Minibinder design against Cas2

The target is the bacterial CRISPR-associated endoribonuclease Cas2.

Target sequence: MDNWDFLDEDFEKEIFEDNFTVIIIYDIISNKRRTQLSKLLSAFGFRIQKSAFECLLTREKYKLLIEKIDRYAKPEDLIRIYRLNQNVVTQIYGEKLENENEMYYFF

Starting binder sequence: MEEIEFSTEELEKIAEIAKNLAKKEGATKIRIIVGQDMEDPNILILIVLYDDKDGRERVGLQRIGKEEVKKILESH

Here is the predicted structure of the unmutated complex.
């Protein structure tokens, strides 16, 4: 019978953790392996294109992601990883005709 | 954390310029991501994800130095 009454007051001082954006763009020839990578990346971020993911990560989560990608990757794989700091602008424009310049912005 | 070398307003203007260029080329489903490179604060990373006019998925990527950013903003 353990009595645990920990208050996580020091956690409040560490709760402000800097995140950064990671963009992963890949070209994997095998369909099976491509699906495996996509499933791995889905634990870290969002698909933004058929073969591209956007992740918002702490340094600890980034380290874990890299370790998993390193275990997965083969020499023939093309996996590009881009790290951006906190000040990132994302703009999204729909598939409207080009004379329909009013696009919806999603953040 | 890292030093911020580019303002949000500068990033937004770069994204707008990239959008207009992509639209001129017939791109649709445009997603633009602009941010400061984590390794080099004087570099912007510009990523443009889009469908070209034939419906093929494309990715454009540029690394843009601070001086080139200034030139782009001044000419647009």
């Amino acid at each position: 019978m353990d009595n645990w009454d920990f208050l996580d007051e020091d956690f409040e001082k560490e709760i402000f953790e800097d995140n950064f954006t990671v963009i992963i763009i890949y070209d994997i020839i095998s369909n099976k392996r491509r699906t495996q990578l996509s499933k791995l990346l889905s634990a870290f971020g969002f698909r933004i294109q058929k073969s591209a993911f956007e992740c918002l990560l702490t340094r600890e989560k980034y380290k874990l992601l890299i370790e998993k990608i390193d275990r997965y990757a083969k020499p023939e794989d093309l996996i590009r990883i881009y790290r951006l700091n906190q000040n990132v602008v994302t703009q999204i424009y729909g598939e409207k005709l080009e004379n329909e310049n009013e696009m919806y912005y999603f953040f | 954390m890292e030093e911020i070398e580019f303002s949000t307003e500068e990033l937004e203007k770069i994204a707008e310029i990239a959008k207009n260029l992509a639209k001129k080329e017939g791109a649709t489903k445009i997603r633009i991501i602009v941010g400061q490179d984590m390794e080099d604060p004087n570099i912007l990373i510009l990523i443009v994800l889009y469908d070209d006019k034939d419906g093929r998925e494309r990715v454009g990527l540029q690394r843009i130095g601070k001086e080139e950013v200034k030139k782009i903003l001044e000419s647009h």

All structures and outcomes here are computed rather than measured, so real binding may differ.

Candidate 1. Ile32Asp + Ile33Val + Ile45Asn is predicted to bind far more weakly than the starting binder, which remains the parent sequence. In the parent, Ile32 on the first strand pairs its backbone with target Gln91 and touches target Tyr93, while Ile33 and Ile45 contact target Ile23 and Leu84. The candidate cannot be placed reliably on the target. Putting Asp and Asn at hydrophobic strand positions may disrupt the interface or the binder's own fold.

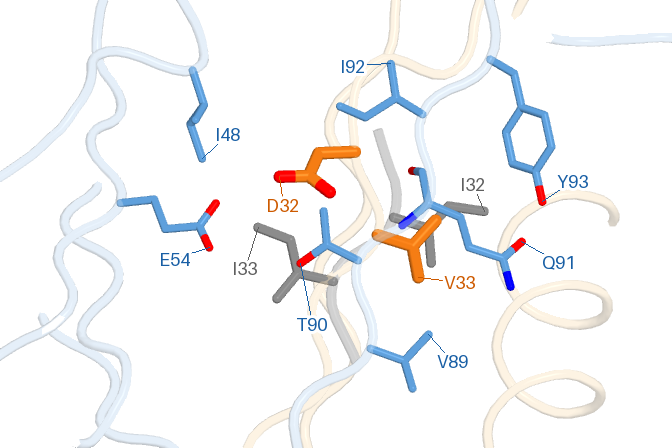
Ile33Val and Ile32Asp laid onto the parent's pose near target Val89 to Tyr93, with old side chains gray, new ones orange and target residues blue. Throughout, dashed lines are the polar contacts of just the one model drawn; the text follows the consensus of the predictions, so the two can differ.

Candidate 2. Ser7Asn + Gln36Asn + Val59Tyr leaves predicted binding about the same, and the parent stays. Loop position 7 still only grazes target Asn87. Asn36 keeps the backbone pairing with target Asn85, which needs no particular side chain, and Tyr59 on the third strand rests against target Ile25 as Val did. Binder Glu5 and Met38 gain contact with target Asn85, while binder Ile33 loses target Ile23.

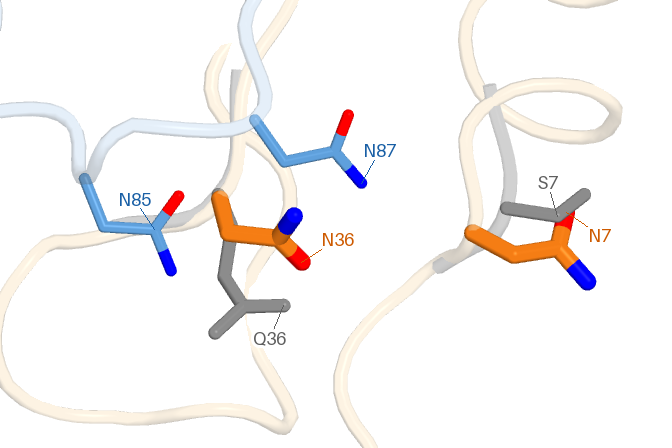
Gln36Asn and Ser7Asn with target Asn85 and Asn87.

Candidate 3. Glu2Tyr + Leu49Ser + Val59Tyr underperforms badly in silico and is dropped. Tyr2 gives up a salt bridge to target Arg59. On the second strand, Ser49 replaces Leu's packing against target Ile48 and Gln49 with hydrogen bonds to them. Since Tyr59 was tolerated in candidate 2, the lost charge pair or the lost hydrophobic bulk is the likelier cause.

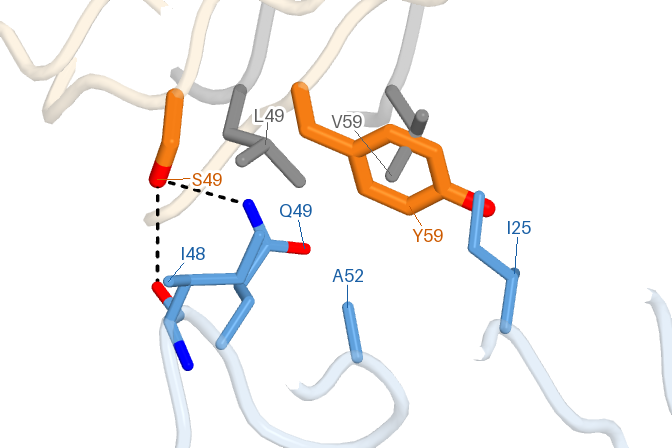
Leu49Ser and Val59Tyr with target Ile25, Ile48, Gln49 and Ala52.

Candidate 4. With Lys19Trp + Ile33Val + Glu57Val, predicted binding is weaker, so the parent is kept. Trp19 on the first helix still leans on target Tyr93, and Val33 holds target Ile23 while adding Thr90. The clearest loss is on the third strand, where Glu57 lay against target Gln49 and Lys50 and hydrogen bonded to the Lys50 backbone. Val is short and nonpolar and does neither, which may explain the decline.

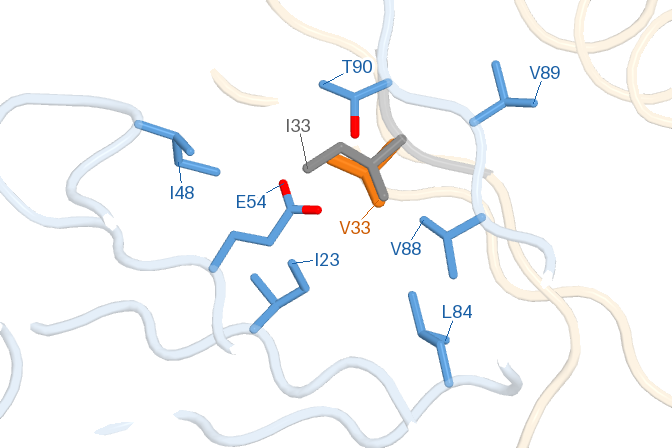
Ile33Val with target residues including Ile23, Ile48 and Thr90.

Candidate 5. Met38Leu + Glu39Asp + Leu49Phe is predicted to bind more tightly and becomes the parent sequence. Loop residue Leu38 keeps Met's contacts with target Phe20 and Arg83 and extends to Leu84 and Asn85. Asp39 preserves the salt bridge to target Arg83. Phe49 retains target Ile48 and Gln49, and its larger ring also reaches Ile25 and Ala52. Binder Glu12 gains a backbone hydrogen bond to target Gln91. Fuller hydrophobic coverage probably helps, though no single swap can be credited.

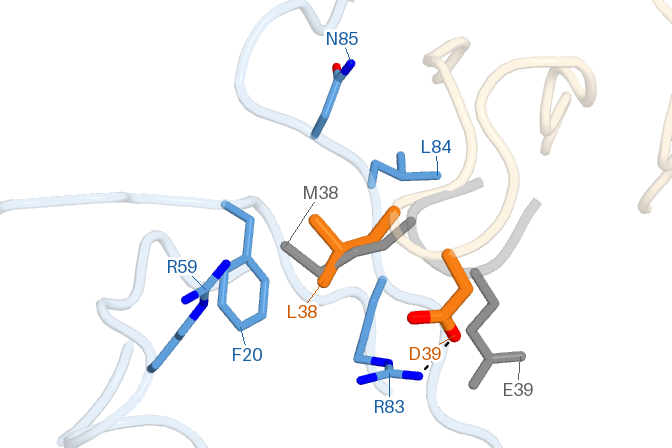
Met38Leu and Glu39Asp with target Phe20, Arg59, Arg83, Leu84 and Asn85.

Candidate 6. Ile4Pro + Lys19Pro + Phe49Leu is expected to be a weaker binder and is not kept. Going back to Leu49 forfeits target Ile25 and Ala52. Pro19 still touches target Tyr93, but proline lacks the backbone NH that a helix relies on and may distort it. Position 4 had little contact to lose. The binder shifts on the target, and its Glu12 loses the bond to target Gln91.

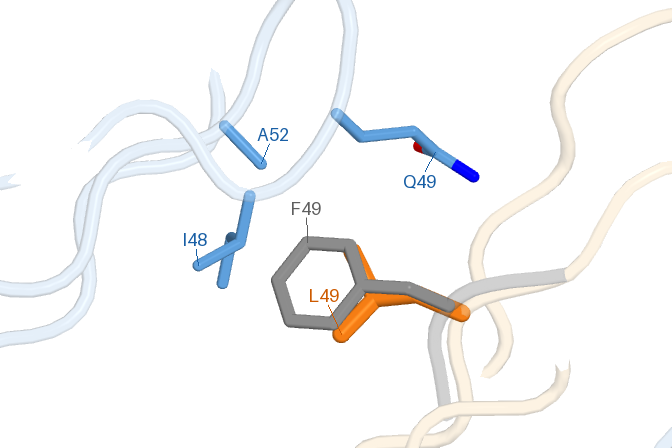
Phe49Leu with target Ile48, Gln49 and Ala52, the old binder laid onto the new pose.

Candidate 7. Lys29Leu + Glu57Asp performs about as well as the parent in silico and does not replace it. Leu29, just before the first strand, settles against target Tyr93, which Lys only brushed. The shorter Asp57 largely withdraws from target Gln49 and Lys50. Gain and loss may cancel, or both may be minor.

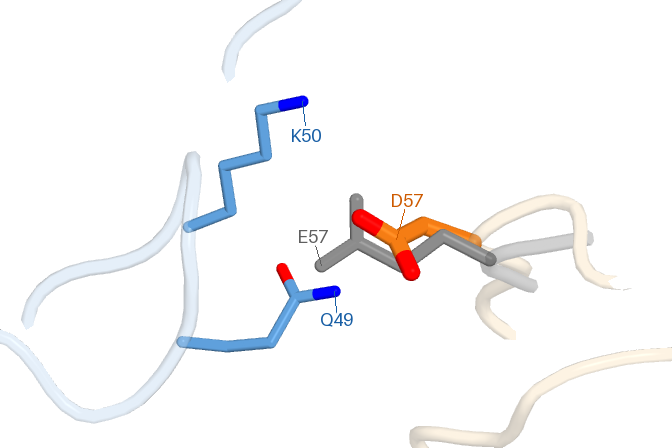
Glu57Asp with target Gln49 and Lys50.

Candidate 8. Predicted binding is weaker for Ile32Leu + Gly35Ala, and the parent stands. Leu32 keeps the backbone pairing with target Gln91, and Ala35 adds contact with target Leu84 and Val88, although binder Glu12 loses its bond to target Gln91. These contacts do not clearly explain the result. The new methyl group may crowd the paired strands, or Leu may suit a strand less well than the beta-branched Ile.

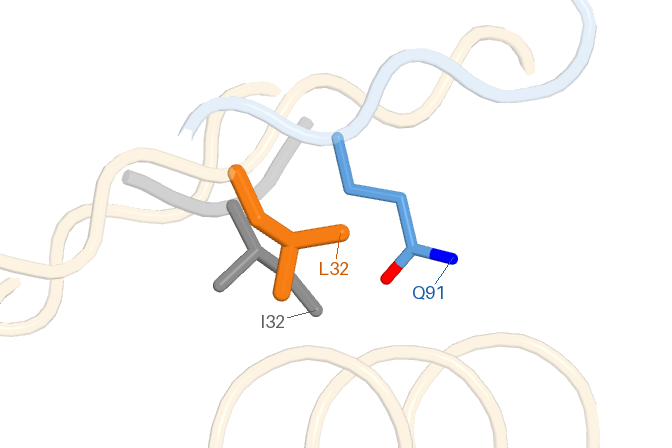
Ile32Leu with target Gln91.

Candidate 9. Ile4Leu + Ala15Val makes no clear difference to predicted binding, so neither swap is carried forward. Leu4 finds target Gln86, and helix position 15 moves from target Gln91 to Val88 and Thr90 as the pose shifts. Binder Thr8 and Leu11 let go of target Asn87, while binder Lys19 and Lys23 pick up target Ile92 and Leu97. The helix appears to trade one set of contacts for a comparable one.

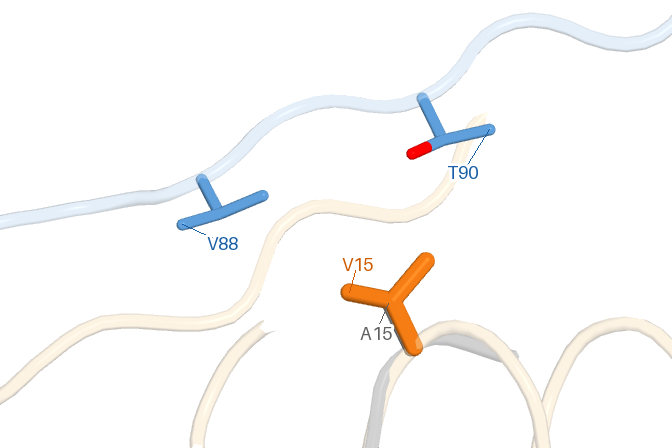
Ala15Val with target Val88 and Thr90, the old binder laid onto the new pose.

Candidate 10. Glu12Asp + Val34Ala + Arg58Gln outperforms the parent in silico and takes its place. On the first helix, Asp12 keeps Glu's contacts with target Val89 and Gln91 and adds a side-chain hydrogen bond to Gln91. Ala34 loses side-chain contact with target Val89 but stays paired to its backbone. Gln58 makes a backbone hydrogen bond to target Gln49, which Arg only skimmed. The added bonds plausibly outweigh the lost packing.

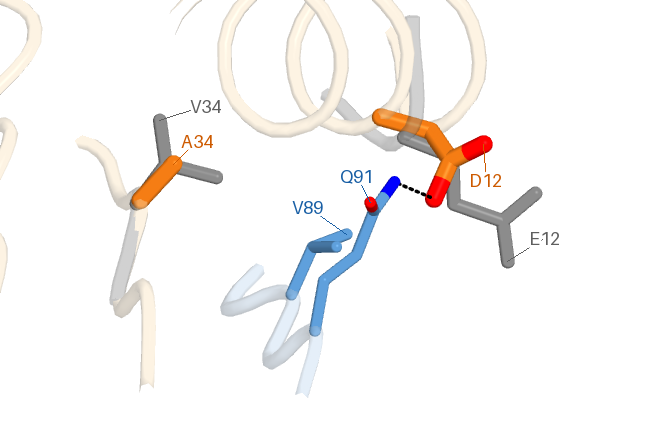
Glu12Asp and Val34Ala with target Val89 and Gln91.

Candidate 11. Asp12Gln + Lys29Arg is expected to bind about as well as the parent, which is retained. Gln12 loses the side-chain hydrogen bond to target Gln91 but keeps the backbone one and the contact with target Val89. Arg29, like Lys, stays at the fringe near target Tyr93 and Gly94. This suggests that the Asp12 side-chain bond alone does not account for the gain in candidate 10.

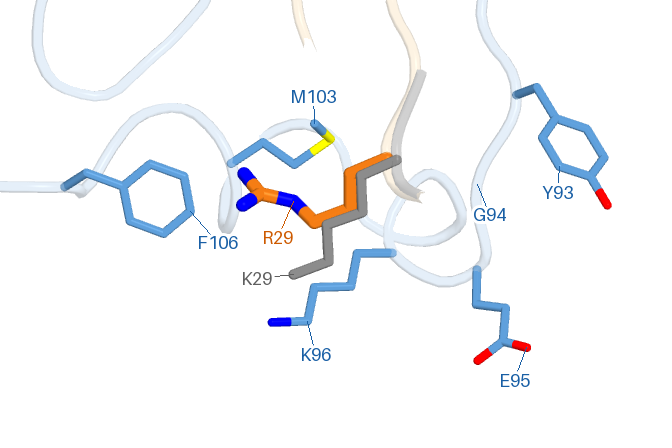
Lys29Arg with target residues including Tyr93, Gly94 and Glu95.

Candidate 12. Lys19Glu + Ile32Tyr is predicted to bind much more weakly and is discarded. Lys19 hydrogen bonded to target Gln91 and lay against target Tyr93, whereas Glu does neither. Tyr32 touches target Thr90 but loses the backbone pairing with Gln91. The pose shifts, and binder Asp12 and Ala15 also leave target Gln91. The bulky ring, the reversed charge or both may dislodge the helix and strand, and new helix contacts with target Phe107 do not compensate.

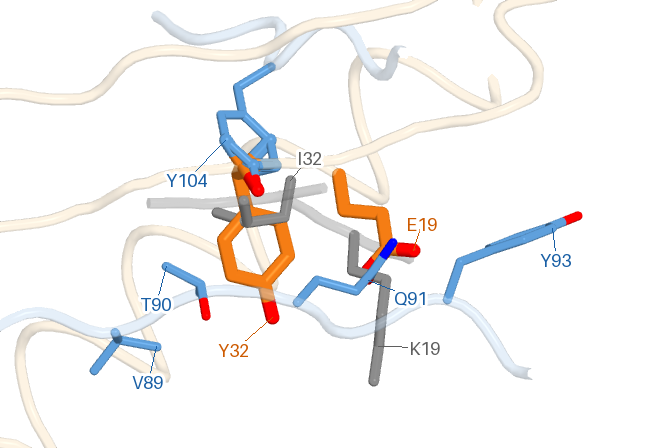
Ile32Tyr and Lys19Glu with target Val89, Thr90, Gln91, Tyr93 and Tyr104.

Candidate 13. Predicted binding is stronger with Ile32Val + Leu61Pro, making this the new parent sequence. Val32 keeps the backbone pairing with target Gln91, and Pro61 on the third strand meets target Tyr82 as Leu did. The only added contact is between binder Arg31 and target Gln49, so the contacts say little about the cause. A compact, beta-branched residue may suit position 32, given that Asp, Leu and Tyr all appeared in poorer candidates.

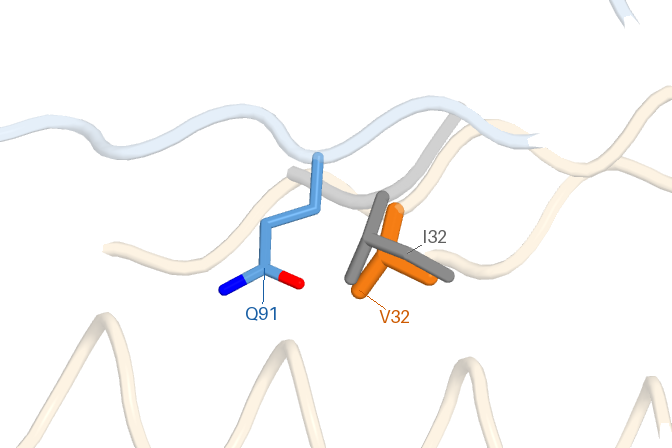
Ile32Val with target Gln91.

Candidate 14. Arg31Phe + Asp39Ser + Phe49Gln underperforms by a wide margin in silico, leaving the parent in place. On the first strand, Arg31 formed a salt bridge with target Glu95 and a hydrogen bond to the backbone of target Ile48. Phe keeps the surrounding packing but can make neither bond. Ser39 loses the salt bridge to target Arg83, and the polar Gln49 makes only faint contact where Phe covered target Ile25, Ile48, Gln49 and Ala52. Any of these losses could contribute.

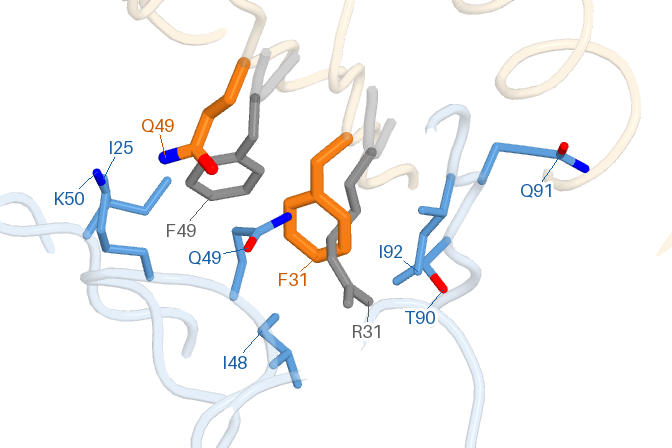
Arg31Phe and Phe49Gln with target residues including Ile25, Ile48, Gln49 and Ile92.

Candidate 15. For Ile4Arg + Ser7Thr + Gln36Ser, predicted binding is essentially unchanged, and the parent carries on. Position 4 has no lasting target contact before or after, and Thr7 remains marginal at target Asn87. Ser36 loses side-chain contact with target Asn85 but keeps the backbone pairing, while binder Glu5 gains a hydrogen bond to that residue. As in candidate 2, the backbone seems to be what matters at position 36.

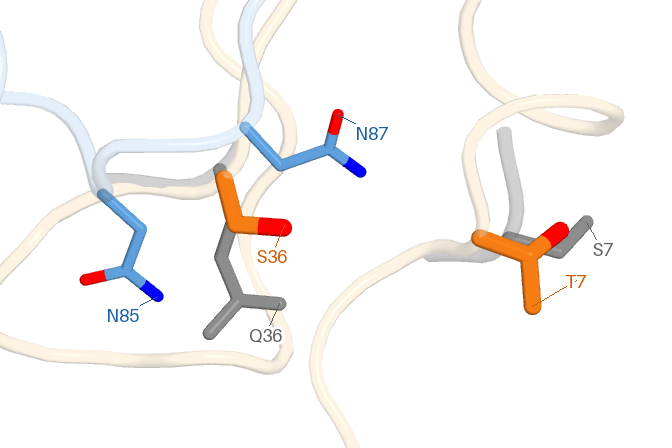
Gln36Ser and Ser7Thr with target Asn85 and Asn87.

Candidate 16. Ala34Asn + Phe49Asp is expected to be a far weaker binder and is set aside. In the parent, Ala34 pairs with the backbone of target Val89 and Phe49 covers the patch around target Ile25 and Ile48. The candidate has no dependable bound pose. A charge on that largely hydrophobic patch is probably costly, in line with the Ser and Gln results at position 49, though Asn34 may also disturb the strand.

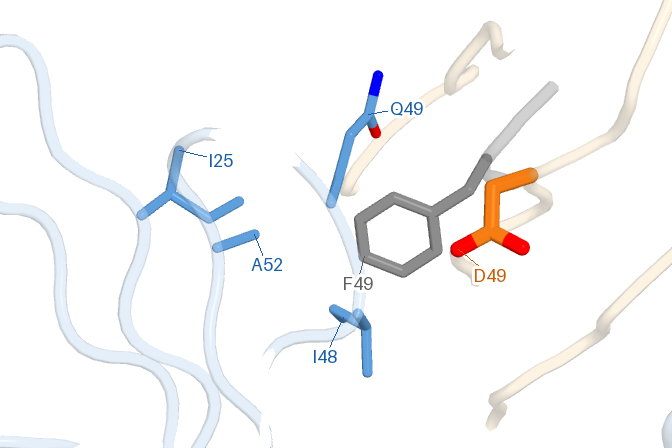
Phe49Asp with target Ile25, Ile48, Gln49 and Ala52.

Candidate 17. Ala15Leu + Lys23Met + Leu38Met underperforms the parent in silico and is not adopted. Leu15 spreads from target Gln91 onto Val89 and Thr90, but binder Asp12 and Lys19 lose hydrogen bonds to target Gln91, perhaps because the larger side chain displaces the helix. Met23 loses the contact that Lys made with target Tyr93, and Met38 no longer reaches target Asn85.

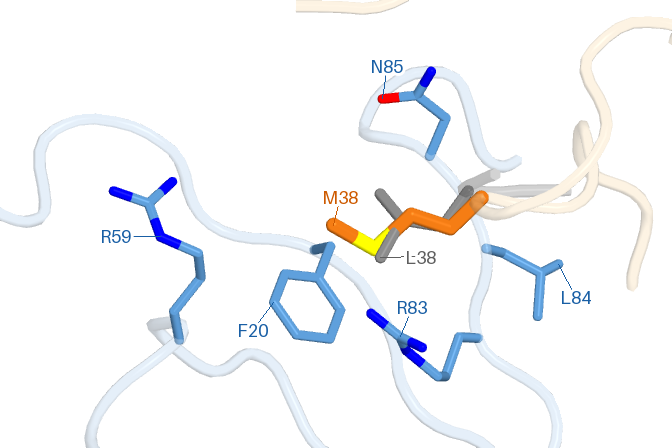
Leu38Met with target Phe20, Arg59, Arg83, Leu84 and Asn85.

The best design overall is candidate 13, which is predicted to bind far more tightly than the starting binder and has a confidently modelled interface. It carries Glu12Asp + Ile32Val + Val34Ala + Met38Leu + Glu39Asp + Leu49Phe + Arg58Gln + Leu61Pro.

Final sequence: MEEIEFSTEELDKIAEIAKNLAKKEGATKIRVIAGQDLDDPNILILIVFYDDKDGREQVGPQRIGKEEVKKILESH

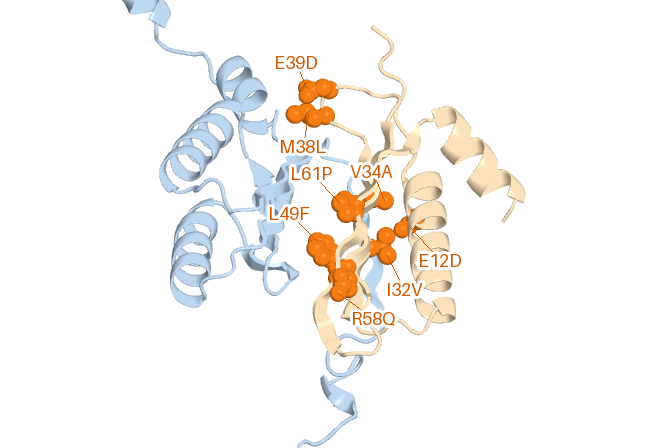
The final complex, with the target pale blue, the binder pale orange and side chains that differ from the start as orange spheres.

The predictions favor a binder whose first strand pairs with the target, joining the backbones of binder positions 30, 32, 34 and 36 to target Tyr93, Gln91, Val89 and Asn85. Compact hydrophobic residues suit this strand, with Val at 32 and Ala at 34, while 36 accepts Gln, Asn or Ser. The first helix lies alongside, with Asp12, Ala15 and Lys19 at target Gln91, and Lys19 and Lys23 at target Tyr93.

They also favor covering the target's hydrophobic surface. Binder Phe49 spans target Ile25, Ile48 and Ala52, Leu38 sits against target Phe20 and Leu84, and Ile45, Ile47, Val59 and Pro61 cover target Ile23, Ile25, Tyr82 and Leu84 between them. The preferred charges are Arg at binder position 31, facing target Glu95, and an acidic residue at 39, facing target Arg83. Binder positions 4, 7 and 29 appear tolerant.

Because the swaps were made in groups, the cautions are inferences. The predictions argue against small or polar residues at binder position 49, charge or bulk at 32, replacing Lys19, removing the charges at 31 and 39, and changes that pull the helix off target Gln91 without equivalent contacts elsewhere.